# Substitutions in a minibinder against a DUF458 protein

The target is a bacterial DUF458 domain-containing protein.

Target sequence: MFEEADKKEFNSITYGQLTHKEVVFNMLNFLSEENEKGYKVIIGTDSNGHTNGKDCTEYITAILVHKVGCGGIYFWKKVVDKKAYSLKERIYKEALLSLEFAHRVMEDFSYVNVYTWPLEIHIDVGSIGETRKIINEVTGMIRGDGFEVKTKPLSFGASKVADRHT

Starting binder sequence: SNGDDGAGTPENKKRIKYIIKMFKKLKIDVPEDDLRRILKMMNRRMLELMIKMPDALAASKNEEYRARLIHNIYALLKLAQQ

Structure prediction before any mutation:
Amino acid sequence: MFEEADKKEFNSITYGQLTHKEVVFNMLNFLSEENEKGYKVIIGTDSNGHTNGKDCTEYITAILVHKVGCGGIYFWKKVVDKKAYSLKERIYKEALLSLEFAHRVMEDFSYVNVYTWPLEIHIDVGSIGETRKIINEVTGMIRGDGFEVKTKPLSFGASKVADRHT
Amino acid sequence: SNGDDGAGTPENKKRIKYIIKMFKKLKIDVPEDDLRRILKMMNRRMLELMIKMPDALAASKNEEYRARLIHNIYALLKLAQQ
């Protein structure tokens, strides 16, 4: 069945709401535009534990295809959880959502036999202070699955997109 | 899908005809019946995106880029069938 592929869970400035397949078509088309200046694919998630009360947490996961030295295109989706979470819990969930989405993207591209490009997961928190242990844990998990990870201040693009839409 | 974005709309039929014409002109090796069947699985947004790669292929003289475009055109056709 194609229920997941037909669901319009993604957003784009240019196209409004899109299905997962439409996102992958757009990404492949953009990655096919002129030239080997290089591309990066960046996935990031940010959260908003501030919705009128303590009942919900919103997570926004974004994917950015960045043409090095130029602009890019991006897409995002929102997931709402009916619980409030601590800072550490939110960091962990953000990392899991990004990792889950990265795996789904890699599955889609693995069967279409296309050019491979680096995929990075960006975590919008620094590795200093009281969150250091959880950040070390989640970066280890991401690297263990074979993805490159960046934290503040090296993160760029996808975390800014996620912030803009939380 | 549905009526607004389906392959049967007059606008999408025009897009499909254009893409088939471009594949013939560019000598992209896909049998017309297969190409038509696959394009009918695409909605309006996918067809609009599908037009861009043949147009770019027609405009480019860079052989390495052209080869990558042809590969990615086949990848889009394969993705549409899944």

All structures and binding outcomes described here were computed, not measured.

## 1. Binder positions 75 and 82

Ala75 to Glu with Gln82 to Ile was expected to hurt binding badly. In the parent sequence, Ala75 on helix 4 lay against target Val112, and the terminal Gln82 against target Tyr111. The mutant could not be placed reliably on the target, so its contacts were unknown. A carboxylate beside valine may have been costly, though neither substitution was tested alone. Both were dropped.

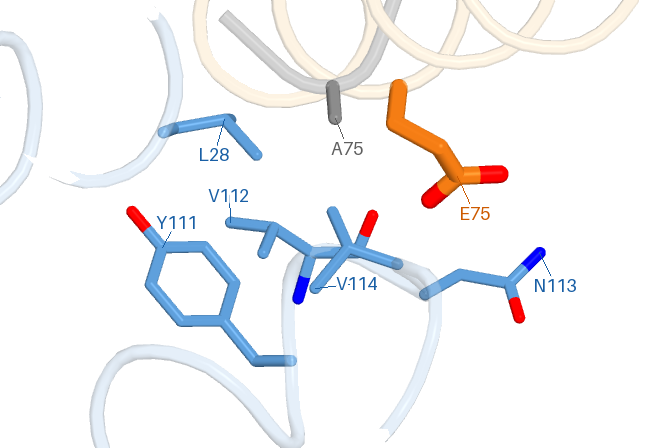
Ala75 to Glu overlaid on the parent's pose near target Tyr111 and Val112, with the old side chain gray, the new one orange and target residues blue. In every panel, a dashed line is a polar contact in that particular model; the text counts only contacts that most of the models share.

## 2. Binder positions 42 and 68

Computed binding went down sharply with Met42 to Asn and Arg68 to Thr. Met42, in a loop, had rested on target Phe25, while Arg68 on helix 4 only grazed target Ser32, Glu33 and Glu34. No dependable complex emerged. Losing a greasy contact or a positive charge near the glutamates could have been responsible, and the parent stayed.

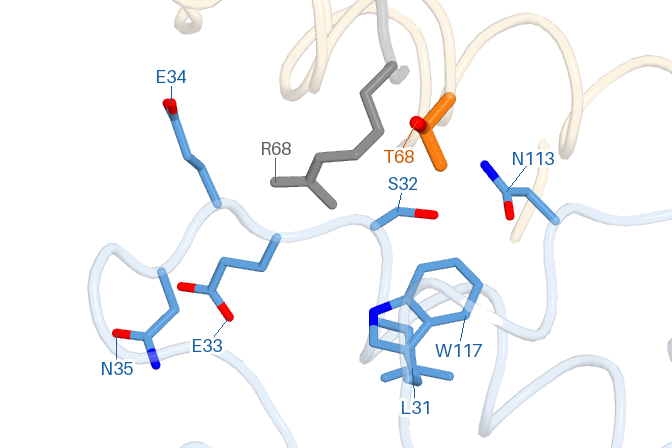
Arg68 to Thr beside target Ser32, Glu33 and Glu34.

## 3. Binder positions 68 and 76

Arg68 to Gln together with Leu76 to Glu was predicted to be very damaging, and was discarded. Leu76, on helix 4, had sat against target Phe25 and Leu28. The mutant's placement was uncertain, but burying a charge on that hydrophobic surface would probably be expensive, and Arg68's charge was gone as well.

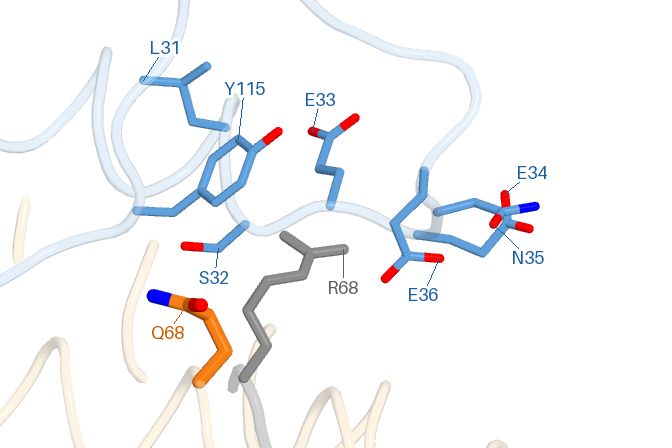
Arg68 to Gln overlaid on the parent's pose near target Ser32, Glu33 and Glu34.

## 4. Binder positions 49 and 76

With Leu49 to Phe and Leu76 to Gln, computed binding again fell steeply. Leu49 on helix 3 had fitted against target Phe25, Asn26 and Asn29, its backbone hydrogen bonding to Asn29. Without a trustworthy model, I could only infer that the ring crowded this site or that even a neutral amide suited Leu76's oily surroundings poorly. Both leucines stayed.

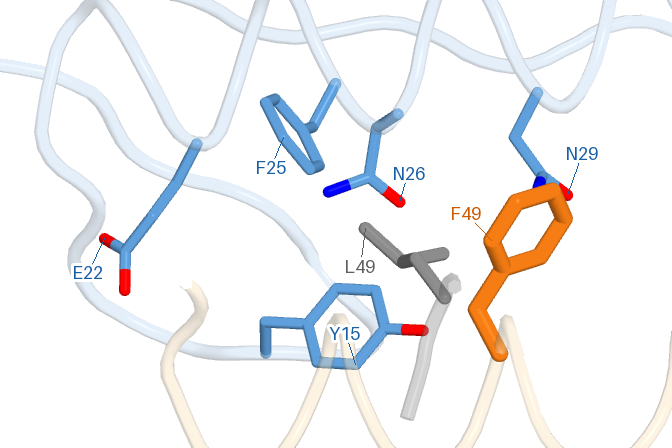
Leu49 to Phe overlaid on the parent's pose near target Phe25, Asn26 and Asn29.

## 5. Binder positions 64 and 76

A large loss of binding was predicted for Glu64 to Arg with Leu76 to Trp, so the parent was kept. Glu64 on helix 4 had no lasting target contact, which pointed suspicion at position 76, although the mutant's pose was unresolved. Tryptophan is hydrophobic but much bulkier, suggesting that the space by target Phe25 and Leu28 selected for size too.

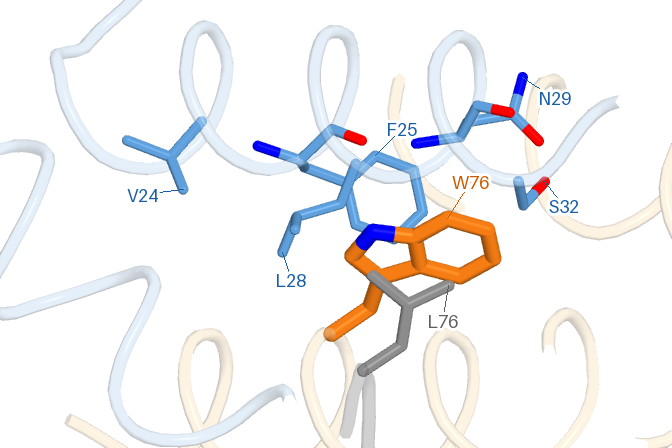
Leu76 to Trp beside target Phe25 and Leu28.

## 6. Binder positions 45 and 82

Arg45 to Ala plus Gln82 to Glu was expected to hurt, and was not retained. Arg45 on helix 3 had formed a salt bridge with target Glu22, leaned on Tyr15 and hydrogen bonded to the target backbone at Tyr15 and Gln17, albeit near the like-charged target Lys8. Alanine could offer no such polar contacts, and Glu82 added charge where the parent met target Tyr111. The uncertain model could not show whether either mattered.

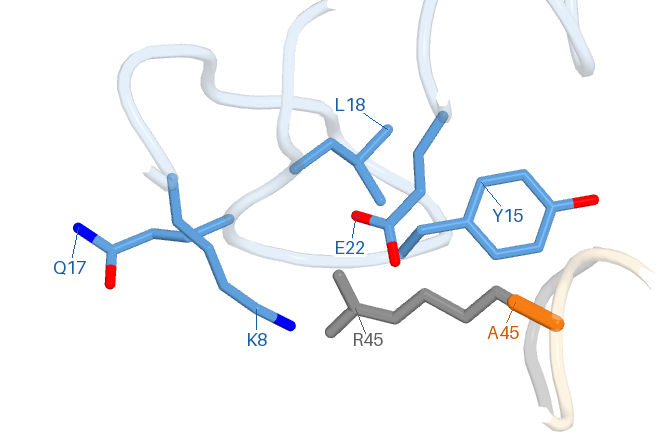
Arg45 to Ala near target Lys8, Tyr15, Gln17 and Glu22.

## 7. Binder positions 79 and 80

Computed binding went down for Leu79 to Met with Ala80 to Val. Late in helix 4, Leu79 had nestled among target Val24, Phe25 and Tyr111, while Ala80 skimmed target Lys21 and Phe25. No reliable pose was found. Both replacements were nonpolar, so shape, or valine's weaker preference for helices, may have been the trouble. The parent remained.

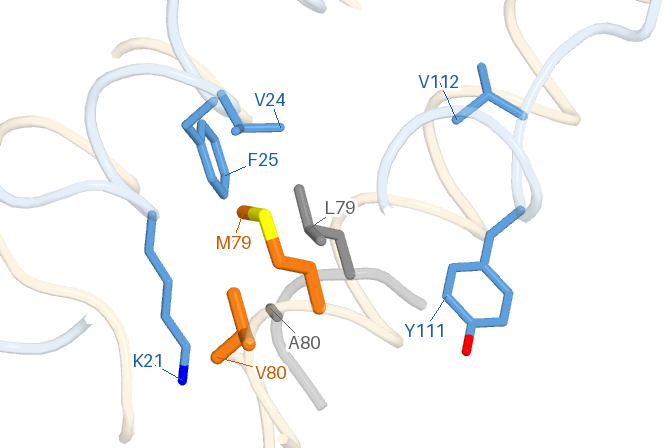
Leu79 to Met and Ala80 to Val near target Lys21, Val24, Phe25 and Tyr111.

## 8. Binder positions 68 and 82

Combining Arg68 to Glu with Gln82 to Ile was predicted to be severely damaging, and the pair was set aside. There was no credible complex to inspect, but glutamate would have faced target Glu33 and Glu34. Every Arg68 replacement had now fared badly, hinting that its charge mattered despite its light contact. Each had a companion, however, and Ile82 had also appeared in mutant 1.

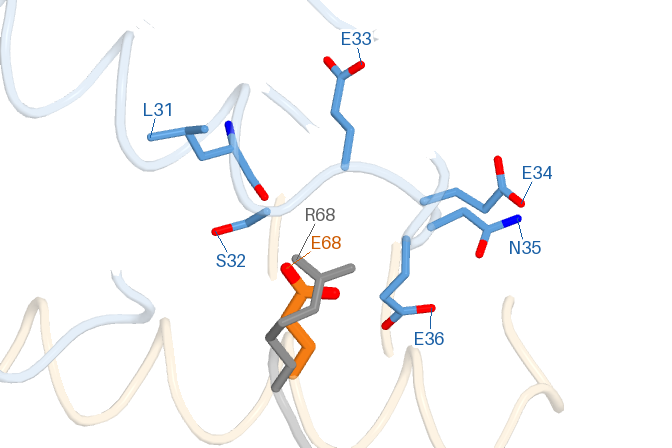
Arg68 to Glu overlaid on the parent's pose near target Glu33 and Glu34.

## 9. Binder positions 43 and 65

Asn43 to Thr and Tyr65 to Arg were predicted to be tolerated, with binding essentially unchanged. Thr43, in a loop, preserved the hydrogen bond to target Glu22. Tyr65 on helix 4 had lain along target Glu33 and Glu34 and hydrogen bonded to the backbone of Ser32 and Glu34. Arginine instead lay against Glu34 and formed a salt bridge with it, perhaps a fair exchange. Elsewhere, binder Arg45 lost its salt bridge and binder Met50 reached target Phe25. With no net gain, the parent stood.

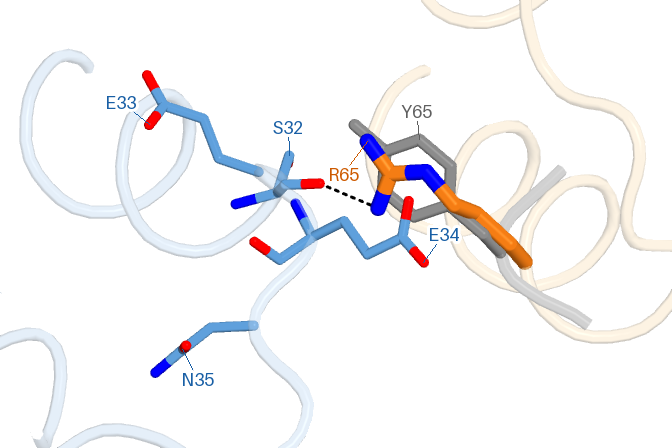
Tyr65 to Arg beside target Ser32, Glu33 and Glu34.

## 10. Binder positions 52 and 65

Lys52 to Asn with Tyr65 to Gly lowered computed binding. Lys52 on helix 3 had only brushed target Tyr15 and Asn29. Glycine left no side chain to engage the target's acidic loop and may have loosened helix 4, making it the likelier cause, though the mutant lacked a convincing pose. Neither substitution was kept.

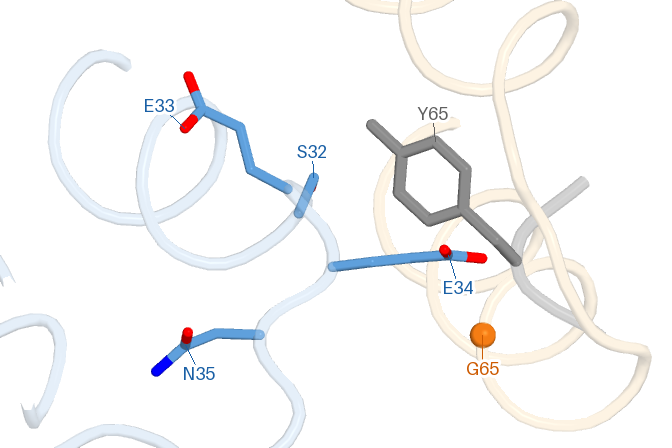
Tyr65 to Gly beside target Ser32, Glu33 and Glu34.

## 11. Binder positions 5 and 43

Binding was expected to suffer from Asp5 to Ser with Asn43 to Arg, and the parent was retained. Asp5, in the N-terminal loop, had been in marginal contact with target Lys8. Arginine might have paired with target Glu22, but no well-defined complex formed. Since asparagine and threonine had both hydrogen bonded there, position 43 may have preferred a short side chain.

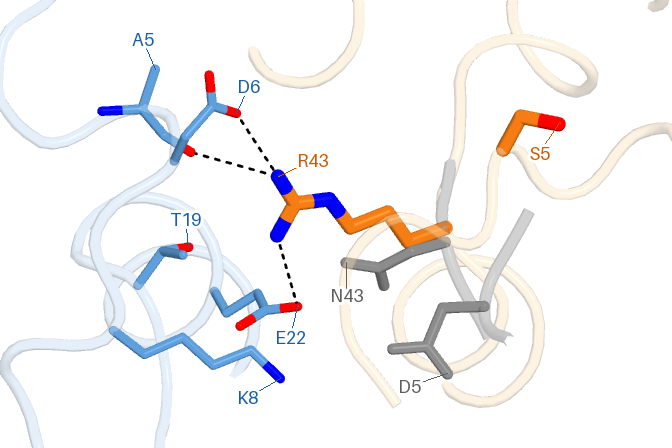
Asn43 to Arg and Asp5 to Ser near target Lys8 and Glu22.

## 12. Binder positions 46 and 65

Met46 to Tyr and Tyr65 to His sent computed binding far down, and both were abandoned. Met46 on helix 3 had lain against target Lys21 and Phe25, where a rigid ring might fit less easily. Histidine may have been too short to reproduce Tyr65's backbone hydrogen bonds. The pose was too uncertain to check either idea.

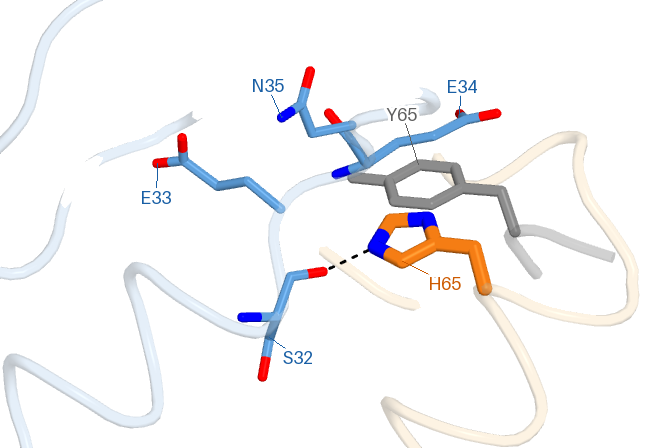
Tyr65 to His beside target Ser32, Glu33 and Glu34.

## 13. Binder positions 53 and 55

Met53 to Phe with Asp55 to Asn, both on helix 3, was predicted to be advantageous. Met53 had touched target Leu28, Asn29 and Ser32, and the ring kept only Asn29 and Ser32. Position 55 made no persistent contact before or after, while binder Ser60 gained a hydrogen bond to target Glu34. That bond, or one less negative charge on a binder facing an acidic loop, may have contributed. This mutant became the parent sequence.

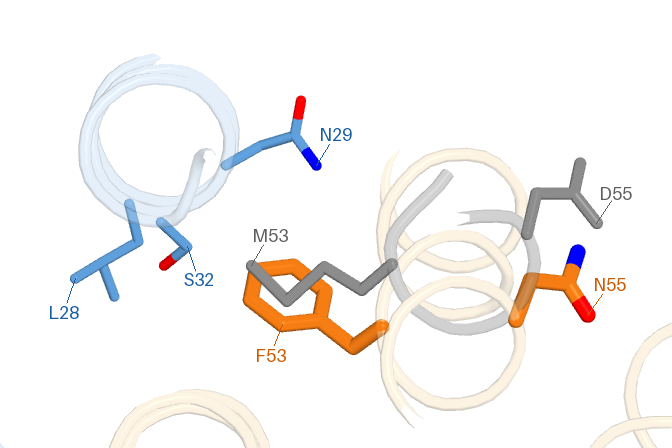
Met53 to Phe and Asp55 to Asn, with target Leu28, Asn29 and Ser32.

## 14. Binder positions 65 and 78

For Tyr65 to Lys with Lys78 to Glu, computed binding dropped heavily. Lys65 scarcely reached target Glu34, giving up the tyrosine's backbone hydrogen bond and broad contact with target Ser32 through Glu34. Binder Ser60's bond also vanished. Position 78 on helix 4 still touched target Tyr111, now with reversed charge. Unlike arginine, lysine made no salt bridge, so positive charge alone seemed insufficient at 65. Mutant 13 remained the parent.

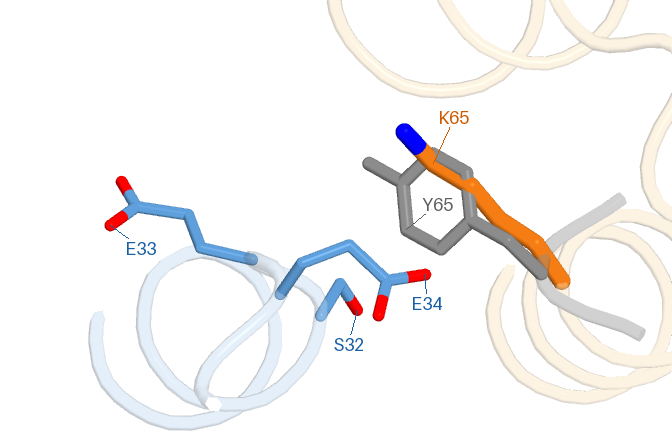
Tyr65 to Lys beside target Ser32, Glu33 and Glu34.

## 15. Binder positions 57 and 72

Leu57 to Met together with Asn72 to Leu was expected to help. Position 57 on helix 3 stayed clear of the target. On helix 4, Asn72's hydrogen bond to target Ser32 gave way to leucine contacts with target Leu28, Ser32 and Val112, plausibly a better match for this largely nonpolar patch. Binder Asn62 gained a hydrogen bond to target Glu34 as binder Tyr65 lost its bond there, and Gln82 left target Tyr111. Both substitutions passed into the new parent sequence.

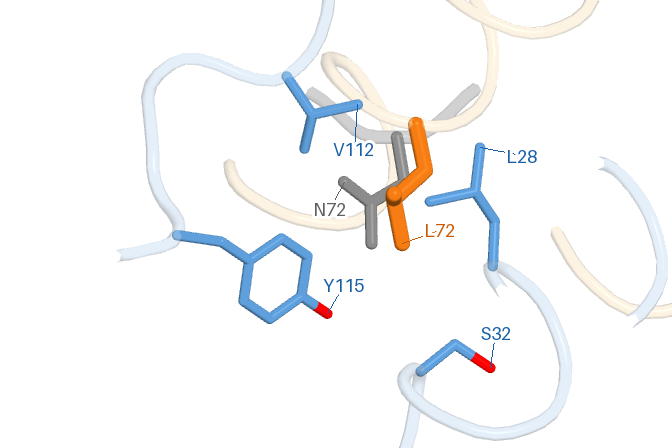
Asn72 to Leu among target Leu28, Ser32 and Val112.

## 16. Binder positions 45 and 70

Computed binding went up with Arg45 to Glu and Ile70 to Thr. Glu45 shed the arginine's salt bridge, backbone hydrogen bonds and proximity to target Lys8, merely grazing target Phe25. Position 70 on helix 4 made no sustained contact. Binder Met42 and Asn43 also let go, while binder Lys52 hydrogen bonded to target Asn29, Phe53 met target Leu28 and Arg68 met target Tyr39. The binder may have settled toward those residues. Arg45's network was evidently dispensable here, so its loss alone need not explain mutant 6. This mutant became the parent.

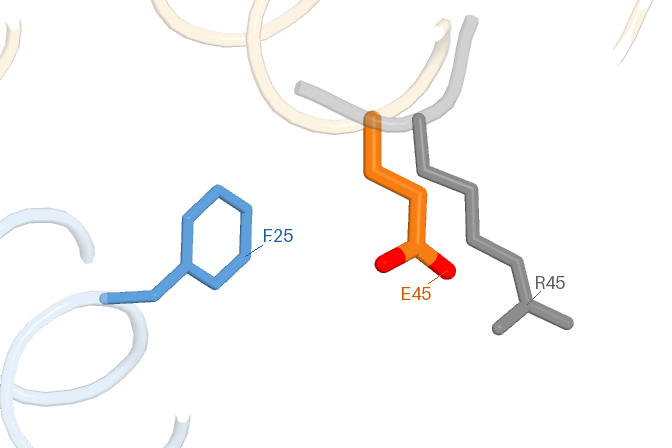
Arg45 to Glu near target Phe25, with the earlier binder overlaid on the new pose.

## 17. Binder positions 48 and 53

Glu48 to Leu with Phe53 to Met left computed binding about level. Position 48 on helix 3 stayed off the target. Met53 kept target Ser32 but lost Leu28, which binder Leu49 picked up, and binder Leu76 gained contact with target Phe25. Neighbours apparently compensated, suggesting that the ring was not essential. The parent was kept.

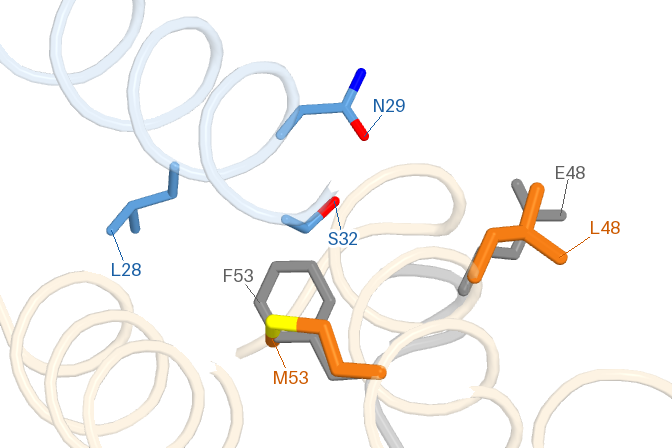
Phe53 to Met and Glu48 to Leu, with target Leu28, Asn29 and Ser32.

## What the target wants

Mutant 16 was the best design overall, with predicted binding far above the start and a confidently modelled interface. It carried Glu45, Phe53, Asn55, Met57, Thr70 and Leu72.

Final binder sequence: SNGDDGAGTPENKKRIKYIIKMFKKLKIDVPEDDLRRILKMMNREMLELMIKFPNAMAASKNEEYRARLTHLIYALLKLAQQ

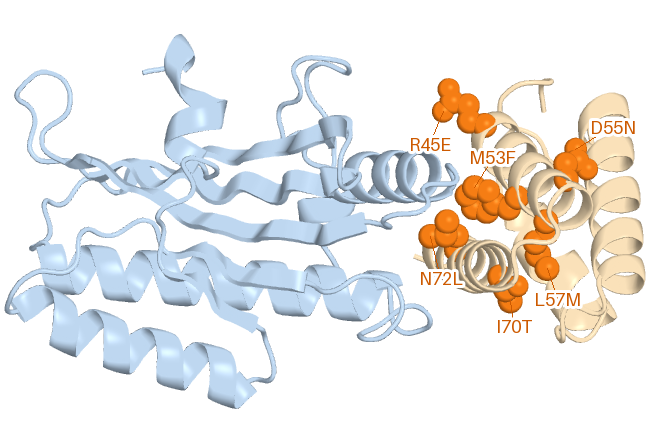
The final complex, with the target pale blue, the binder pale orange and side chains that differ from the start as orange spheres.

Because substitutions came in pairs, individual preferences remained inferences. The predictions favored hydrophobic side chains from helices 3 and 4 covering the target helix from Lys21 to Ser32. Binder Met46 and Leu49 covered target Phe25, Phe53 and Leu76 covered Leu28, and Leu79 met Lys21, Val24 and Phe25. Binder Leu72 lay against target Leu28, Leu31 and Ser32, with Leu69 also on Ser32. Leucine looked best suited to 49, 72, 76 and 79, while 53 accepted phenylalanine or methionine. Binder His71 and Tyr74 extended the interface to target Val112 and Tyr111.

At the polar edge, the predictions favored side chains able to reach the target and donate hydrogen bonds. Binder Tyr65 bonded to the target backbone at Ser32, Arg68 to the backbone at Leu31 and Glu33, Asn62 to target Glu34 and Lys52 to target Asn29. Arginine was tolerated at 65, and the early contacts with target Glu22 proved unnecessary.

The predictions argued against polar or oversized residues at binder position 76, replacing Arg68, and glycine, histidine or lysine at 65. More tentatively, they also disfavored aromatic rings at 46 and 49 and a carboxylate at 75.